# Tuning a minibinder against a YrrS family protein

The target is a YrrS family protein from Bacillaceae, and the sequence used here may represent just one domain of it. The site is a stretch of beta structure, together with nearby loops and a tryptophan from a helix.

Target sequence: MTKNWSVVPTQQENHTIITFEKGTLDWEEMTTAVAKGTGLANSDMILWWAEGQGTDRAIATVTNKAQTENYRVYVSWVDGAGYKPVKVEVLYENDQKNR

Starting binder, 86 residues: QYPDYYPEPKSAYIEFTDKDGKTYRVDFKAYFPKDDPSAVVFEAEDGTELRFSQVYEYAKNKLKEENGAEFPDNFNIKFGIAFPPQ

Structure prediction before any mutation:
Amino acid sequence: MTKNWSVVPTQQENHTIITFEKGTLDWEEMTTAVAKGTGLANSDMILWWAEGQGTDRAIATVTNKAQTENYRVYVSWVDGAGYKPVKVEVLYENDQKNR
Amino acid sequence: QYPDYYPEPKSAYIEFTDKDGKTYRVDFKAYFPKDDPSAVVFEAEDGTELRFSQVYEYAKNKLKEENGAEFPDNFNIKFGIAFPPQ
């Protein structure tokens, strides 16, 4: 599924590479964009796998807390603006659960 | 006093692709503290412990030493990491 999602406006002055560290500003903005793509609240989302594609694209495999919904979310960093969801796949199962 | 880590480390990797399409991969174990996931520790195959901020430079140096490969500013990077269920 692709949609015209709005960007999550960034508070970052500079962005050089995706940071995969929970608690950082980059992480909060990236995961907020992931949640936006799925429609889940950030507090209802579990992240199982994250992968960077170059310096500005990421793929995340997520579920809701109940683990009844599985998603693969593609987000892109938009220079000067922030992270934006660009594609969401609804998955039959969480293929990253045992990784 | 010591962090209480998840019992099984998670997998992580960084992969560099040069201009000729050849890929170079460095694997890590990621140890997540239960109380502070931002304090994840990456362990390389040689036992070196790293914070995320050190992973890229460590991998570049390792590949230069082992393969004679250099990765200036114009190469493709992939990074992947699994997270504990939380």

In the starting model, the binder's fifth strand pairs with the target through backbone hydrogen bonds: binder Phe79, Ile81 and Phe83 meet target Gly52, Ala50 and Trp48, respectively. The binder's first helix lies against the target loop running from Ile17 to Lys22.

Each round makes one edit to the incumbent, the best design so far. All structures are predictions, and every binding outcome is computed from them rather than measured.

## 1. Ile77Pro

With Ile77Pro, in the loop before the binder's fifth strand, predicted affinity is higher. Proline has no backbone NH to donate, and it loses isoleucine's backbone hydrogen bond with target Gly54, only grazing that region. However, binder Asn76 gains hydrogen bonds to target Gln53 and Gly54, and binder Ser38 gains a backbone bond with target Lys22. The rigid ring may settle the loop into a more useful shape. The edit is kept.

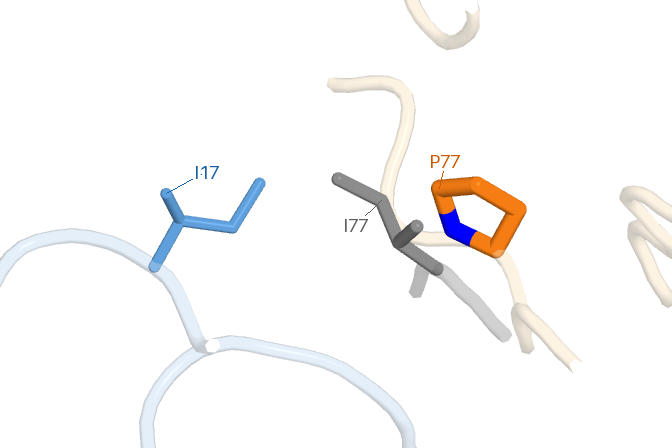
Ile77Pro near target Ile17, with the old side chain in gray, the new one in orange and the target in blue. Dashes in these pictures mark polar contacts in a single prediction; only those that persist from model to model count as bonds in the text.

## 2. Gln86Phe

Gln86Phe changes the binder's C-terminal residue, and computed binding goes up. Glutamine only brushes target Lys22 and Ile46, whereas phenylalanine rests against Lys22 and Trp27. An aromatic ring plausibly suits both the tryptophan and the hydrocarbon stem of the lysine. Phe86 joins the incumbent.

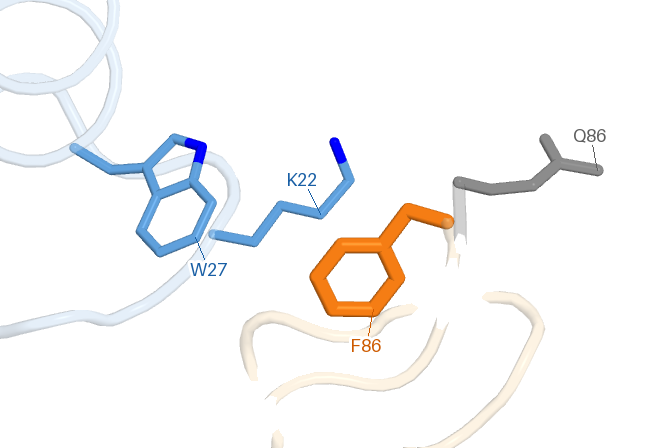
Gln86Phe beside target Lys22 and Trp27.

## 3. Ser38Tyr

After Ser38Tyr, in a binder loop, predicted affinity is much lower. In the incumbent, serine makes only light contact with target Glu21 and Lys22. Tyrosine reaches target Gly23, while binder Phe86 loses its contact with target Trp27. The bulky ring may crowd this loop and disturb the neighboring packing. Serine stays.

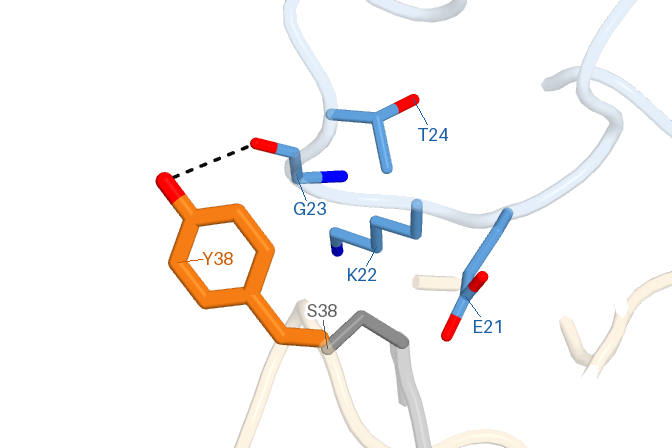
Ser38Tyr with target Glu21, Lys22, Gly23 and Thr24.

## 4. Phe52Asn

Phe52Asn alters the binder's first helix, and predicted affinity is higher. Phenylalanine lies against target Ile18, Thr19 and Glu21. Asparagine keeps the Glu21 contact and hydrogen bonds to the backbone of Thr19, suggesting that a small amide fits this partly polar loop better than a large ring.

The wider interface shifts too. Binder Tyr13 moves from target Trp49 to Glu51, and binder Ser38 and Phe79 settle against target Lys22 and Thr19, respectively. Binder Ala82 loses target Trp49, and binder Phe83 loses target Ala50. This design becomes the incumbent.

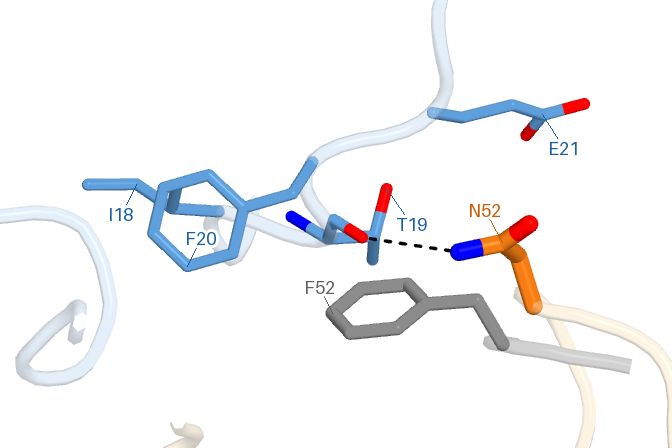
Phe52Asn alongside target Ile18, Thr19, Phe20 and Glu21.

## 5. Phe16Leu

With Phe16Leu, in the binder's first strand, computed binding goes down sharply. Neither residue touches the target consistently, so direct contacts cannot explain the drop. A smaller side chain may alter the binder's internal packing, which would fit the losses elsewhere: binder Tyr13 lets go of target Glu51, and binder Ser38 of target Lys22. The edit is discarded.

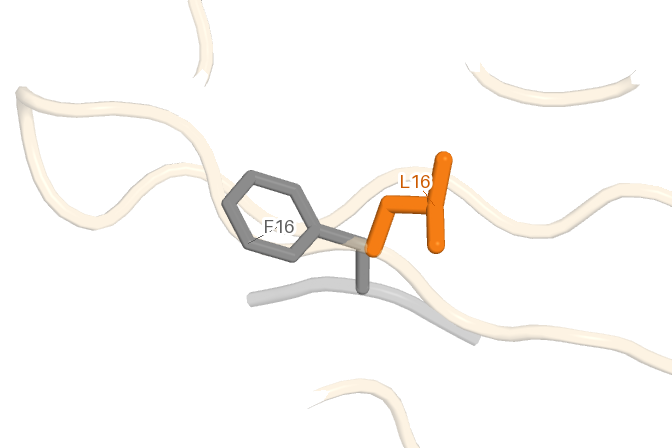
Phe16Leu, with no target residue near enough to draw.

## 6. Lys10Arg

Lys10Arg, also in the binder's first strand, leaves predicted affinity about the same. Lysine skims target Lys97 and Arg99, while arginine sits more firmly against Arg99. Both side chains are long and positively charged, which may make them interchangeable here. The incumbent keeps lysine.

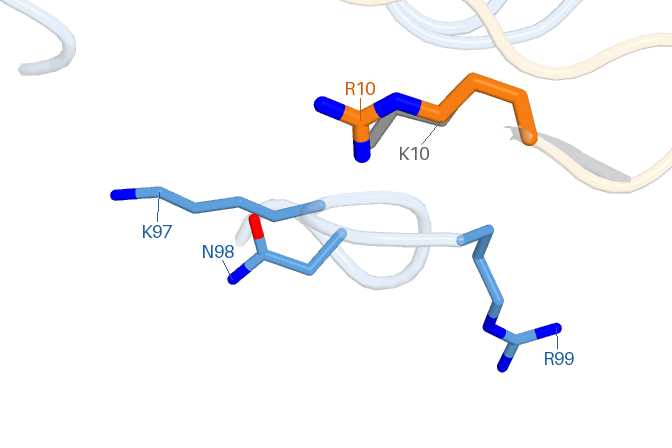
Lys10Arg near target Lys97, Asn98 and Arg99.

## 7. Pro85Trp

Pro85Trp changes the binder's tail, and predicted affinity is far lower. Proline nestles against target Trp48, a common pairing between its ring and an aromatic face. With tryptophan, the binder cannot be placed reliably, so its new contacts are unknown. Excess bulk or lost backbone rigidity could be responsible. Proline remains.

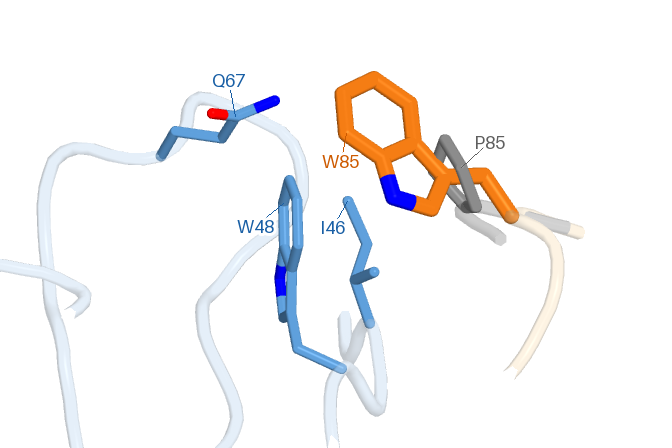
Pro85Trp with target Ile46, Trp48 and Gln67.

## 8. Phe83Ala

After Phe83Ala, in the binder's pairing strand, computed binding goes down steeply. Besides its backbone bond, Phe83 contacts target Phe20, Trp27, Leu47, Trp48 and Trp49, a largely aromatic patch. The alanine variant yields no trustworthy arrangement of the complex, probably because a methyl group leaves most of that patch uncovered. The incumbent is unchanged.

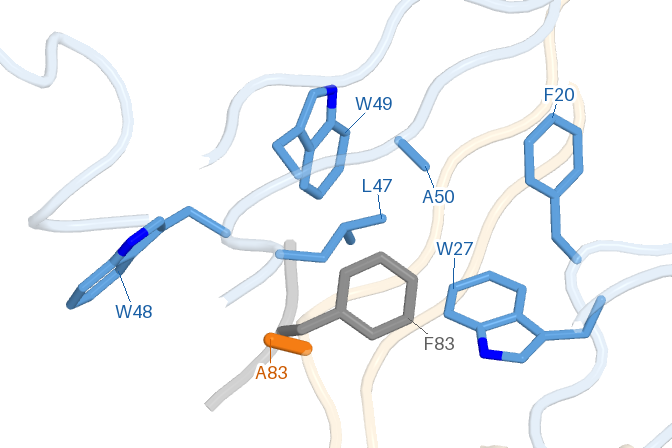
Phe83Ala among target Phe20, Trp27, Leu47, Trp48, Trp49 and Ala50.

## 9. Phe83Val

Phe83Val puts a branched side chain at the same binder position, and predicted affinity is much lower. Again the binder's placement is too uncertain to read contacts from. Valine is hydrophobic and favors strands, but it apparently cannot supply the reach or flat face of phenylalanine. The edit is dropped.

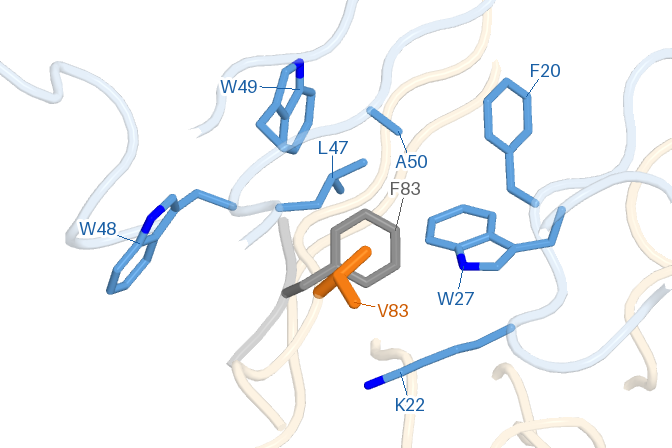
Phe83Val with target Phe20, Lys22, Trp27 and Leu47 through Ala50.

## 10. Lys10Val

With Lys10Val, in the binder's first strand, computed binding goes down a long way. Valine, like lysine, hardly meets target Arg99, so the local contacts explain little. Farther off, some contacts return, but binder Ser38, Phe79 and Phe83 lose their packing against target Lys22, Thr19 and Trp48, respectively. Since arginine is tolerated, length or charge may matter indirectly. Lysine is retained.

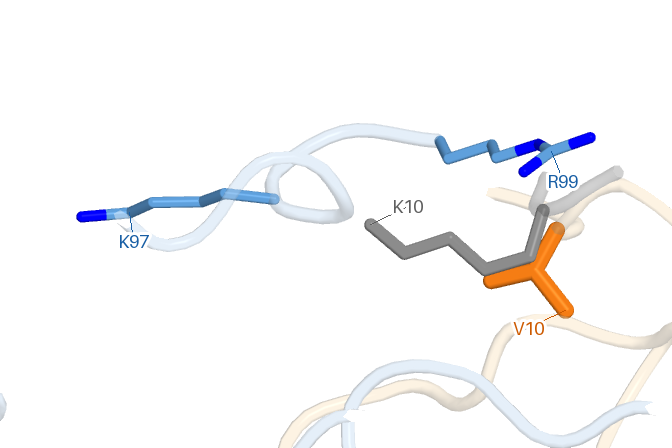
Lys10Val beside target Lys97 and Arg99.

## 11. Lys78Glu

Lys78Glu reverses a charge in the binder's pairing strand, and predicted affinity is far lower. Lysine lies along target Glu51, whereas glutamate rests against target Gln53. Binder Tyr13 also loses its hydrogen bond and packing with Glu51. Repulsion between the two glutamates is a likely cause. The edit is not carried forward.

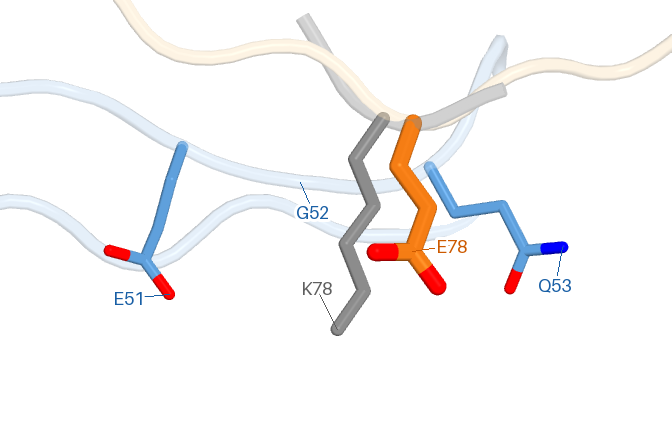
Lys78Glu opposite target Glu51, Gly52 and Gln53.

## 12. Phe79Met

Phe79Met changes the next residue along the binder, and computed binding goes down markedly. Methionine preserves the backbone bond with target Gly52 but loses the ring's contacts with target Thr19 and Phe20. A new hydrogen bond from binder Asn52 to target Glu21 does not make up the difference. Strand pairing seems to need side-chain packing to support it, and Phe79 stays.

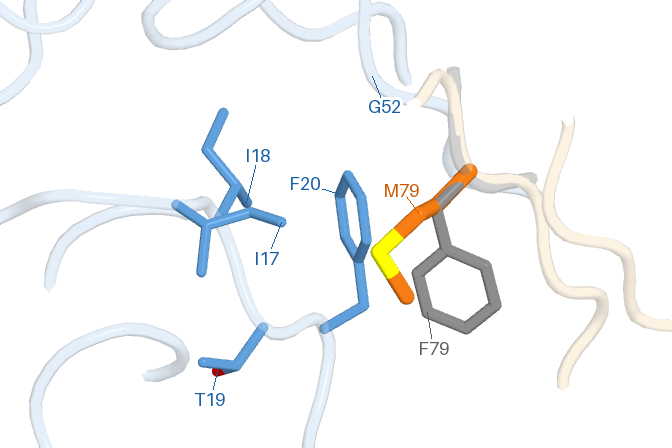
Phe79Met with target Ile17, Ile18, Thr19, Phe20 and Gly52.

## 13. Asn76Gln

With Asn76Gln, in the binder loop beside Pro77, predicted affinity is lower. The backbone bond to target Gln53 survives, but asparagine's hydrogen bond to the backbone of target Gly54 gives way to simple packing. Glutamine bonds to target Thr55 instead, and its binder neighbors gain contacts too. The shorter amide's geometry may be worth more than these additions. Asparagine is kept.

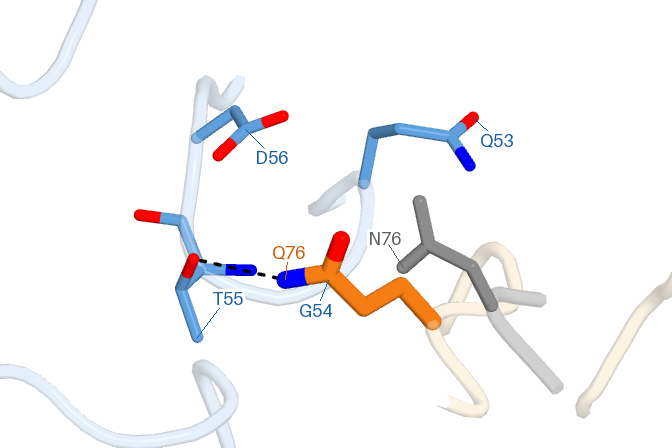
Asn76Gln near target Gln53, Gly54, Thr55 and Asp56.

## 14. Asn76Glu

Asn76Glu places an acid in the same binder loop, and computed binding goes down. Glutamate touches target Gly54, lacks asparagine's hydrogen bonds and sits near the negative charge of target Asp56. Repulsion may contribute, but neutral glutamine also falls short, so their shared loss of the side-chain bond to Gly54 is the simpler inference. The incumbent stands.

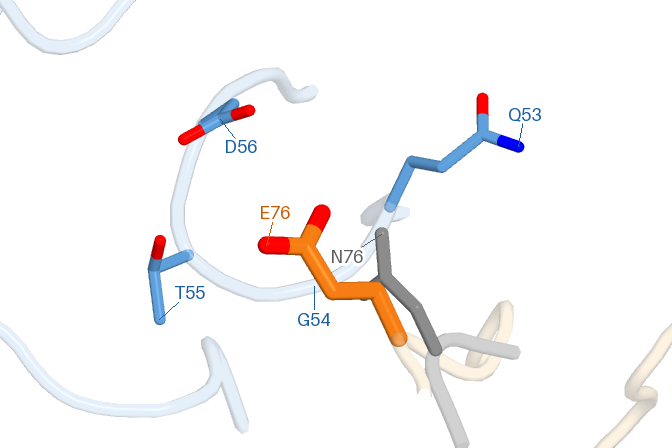
Asn76Glu alongside target Gln53 through Asp56.

## 15. Lys10Trp

After Lys10Trp, in the binder's first strand, predicted affinity is much lower. Tryptophan trades lysine's faint contacts for packing against target Asn98. Among other shifts, binder Tyr13 leaves target Glu51 and binder Ser38 leaves target Lys22. Together with valine and arginine, this suggests a preference for a long, flexible, positive side chain, although the nearby target residues offer no opposite charge to explain it. Lysine stays.

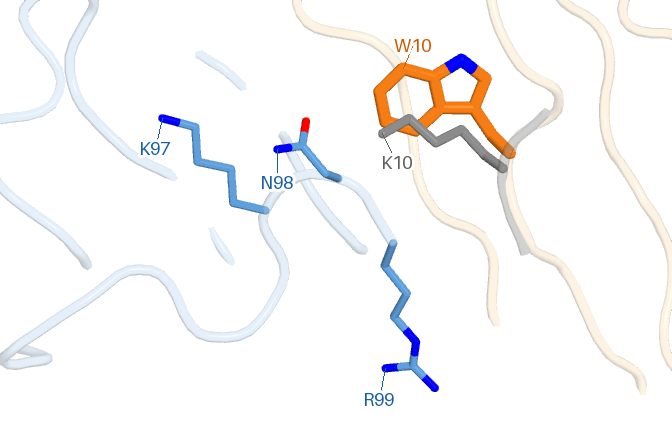
Lys10Trp with target Lys97, Asn98 and Arg99.

## 16. Phe83Ile

Phe83Ile edits the binder's pairing strand, and computed binding goes down sharply. As with alanine and valine, no dependable model of the complex emerges. Even this larger aliphatic side chain does not substitute for phenylalanine, suggesting that the target's aromatic patch favors the size and shape of a ring. The edit is set aside.

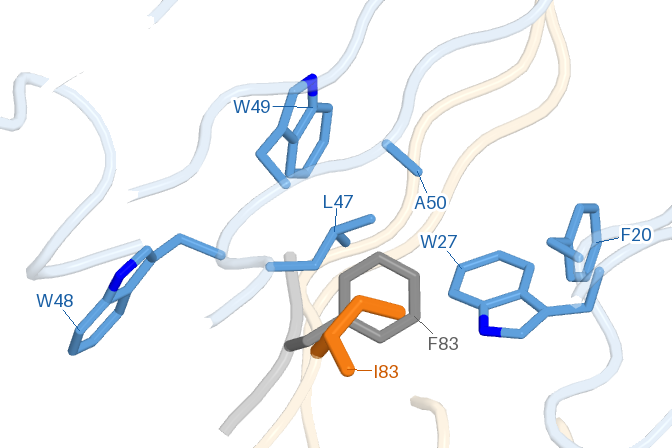
Phe83Ile among target Phe20, Trp27 and Leu47 through Ala50.

## 17. Ile81Thr

With Ile81Thr, midway along the binder's pairing strand, predicted affinity is far lower. Threonine keeps the backbone bond with target Ala50 but loses isoleucine's contact with target Phe20. Binder Asn76 also loses its bond to target Gln53. Both side chains are beta-branched, so threonine's smaller size and polar hydroxyl are the likely problem. Isoleucine remains.

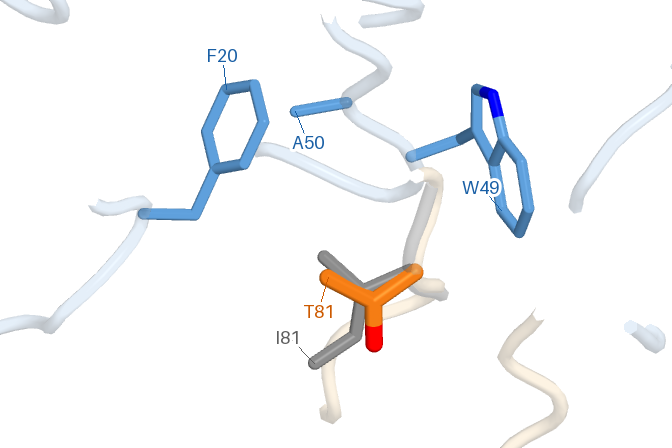
Ile81Thr beside target Phe20, Trp49 and Ala50.

## What the predictions favor

The best design carries Ile77Pro, Gln86Phe and Phe52Asn. Its predicted affinity is much higher than that of the starting binder, and its interface is modelled with confidence.

Final binder: QYPDYYPEPKSAYIEFTDKDGKTYRVDFKAYFPKDDPSAVVFEAEDGTELRNSQVYEYAKNKLKEENGAEFPDNFNPKFGIAFPPF

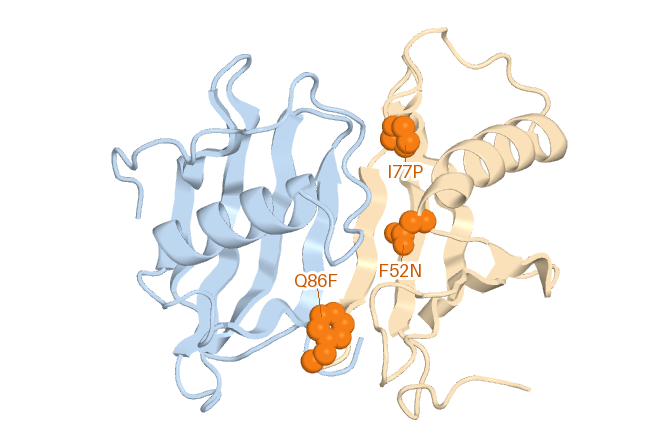
The whole final complex, with the target in pale blue, the binder in pale orange and the side chains that differ from the start as orange spheres.

The predictions favor a binder strand that pairs with the target from Trp48 to Gly52 and covers target Phe20 with substantial hydrophobic side chains. On the binder, that means phenylalanine at 79, isoleucine at 81 and phenylalanine at 83, where the ring also reaches the target's tryptophans. In the tail, binder Pro85 suits target Trp48, and an aromatic residue at 86 rests against target Lys22, although its Trp27 contact does not persist in the final model.

Around that core, short amides are favored at binder positions 52 and 76, where they bond to the target's backbone, along with proline at 77. Binder Lys78 and Tyr13 sit against target Glu51.

The edits to avoid on the binder are smaller aliphatic residues at 83, a flexible chain replacing the ring at 79, a small polar residue at 81, bulky rings at 38 or 85, an acid at 78 and longer side chains at 76. Residues with little or no target contact matter as well: the predictions favor keeping Phe16, and either lysine or arginine at 10.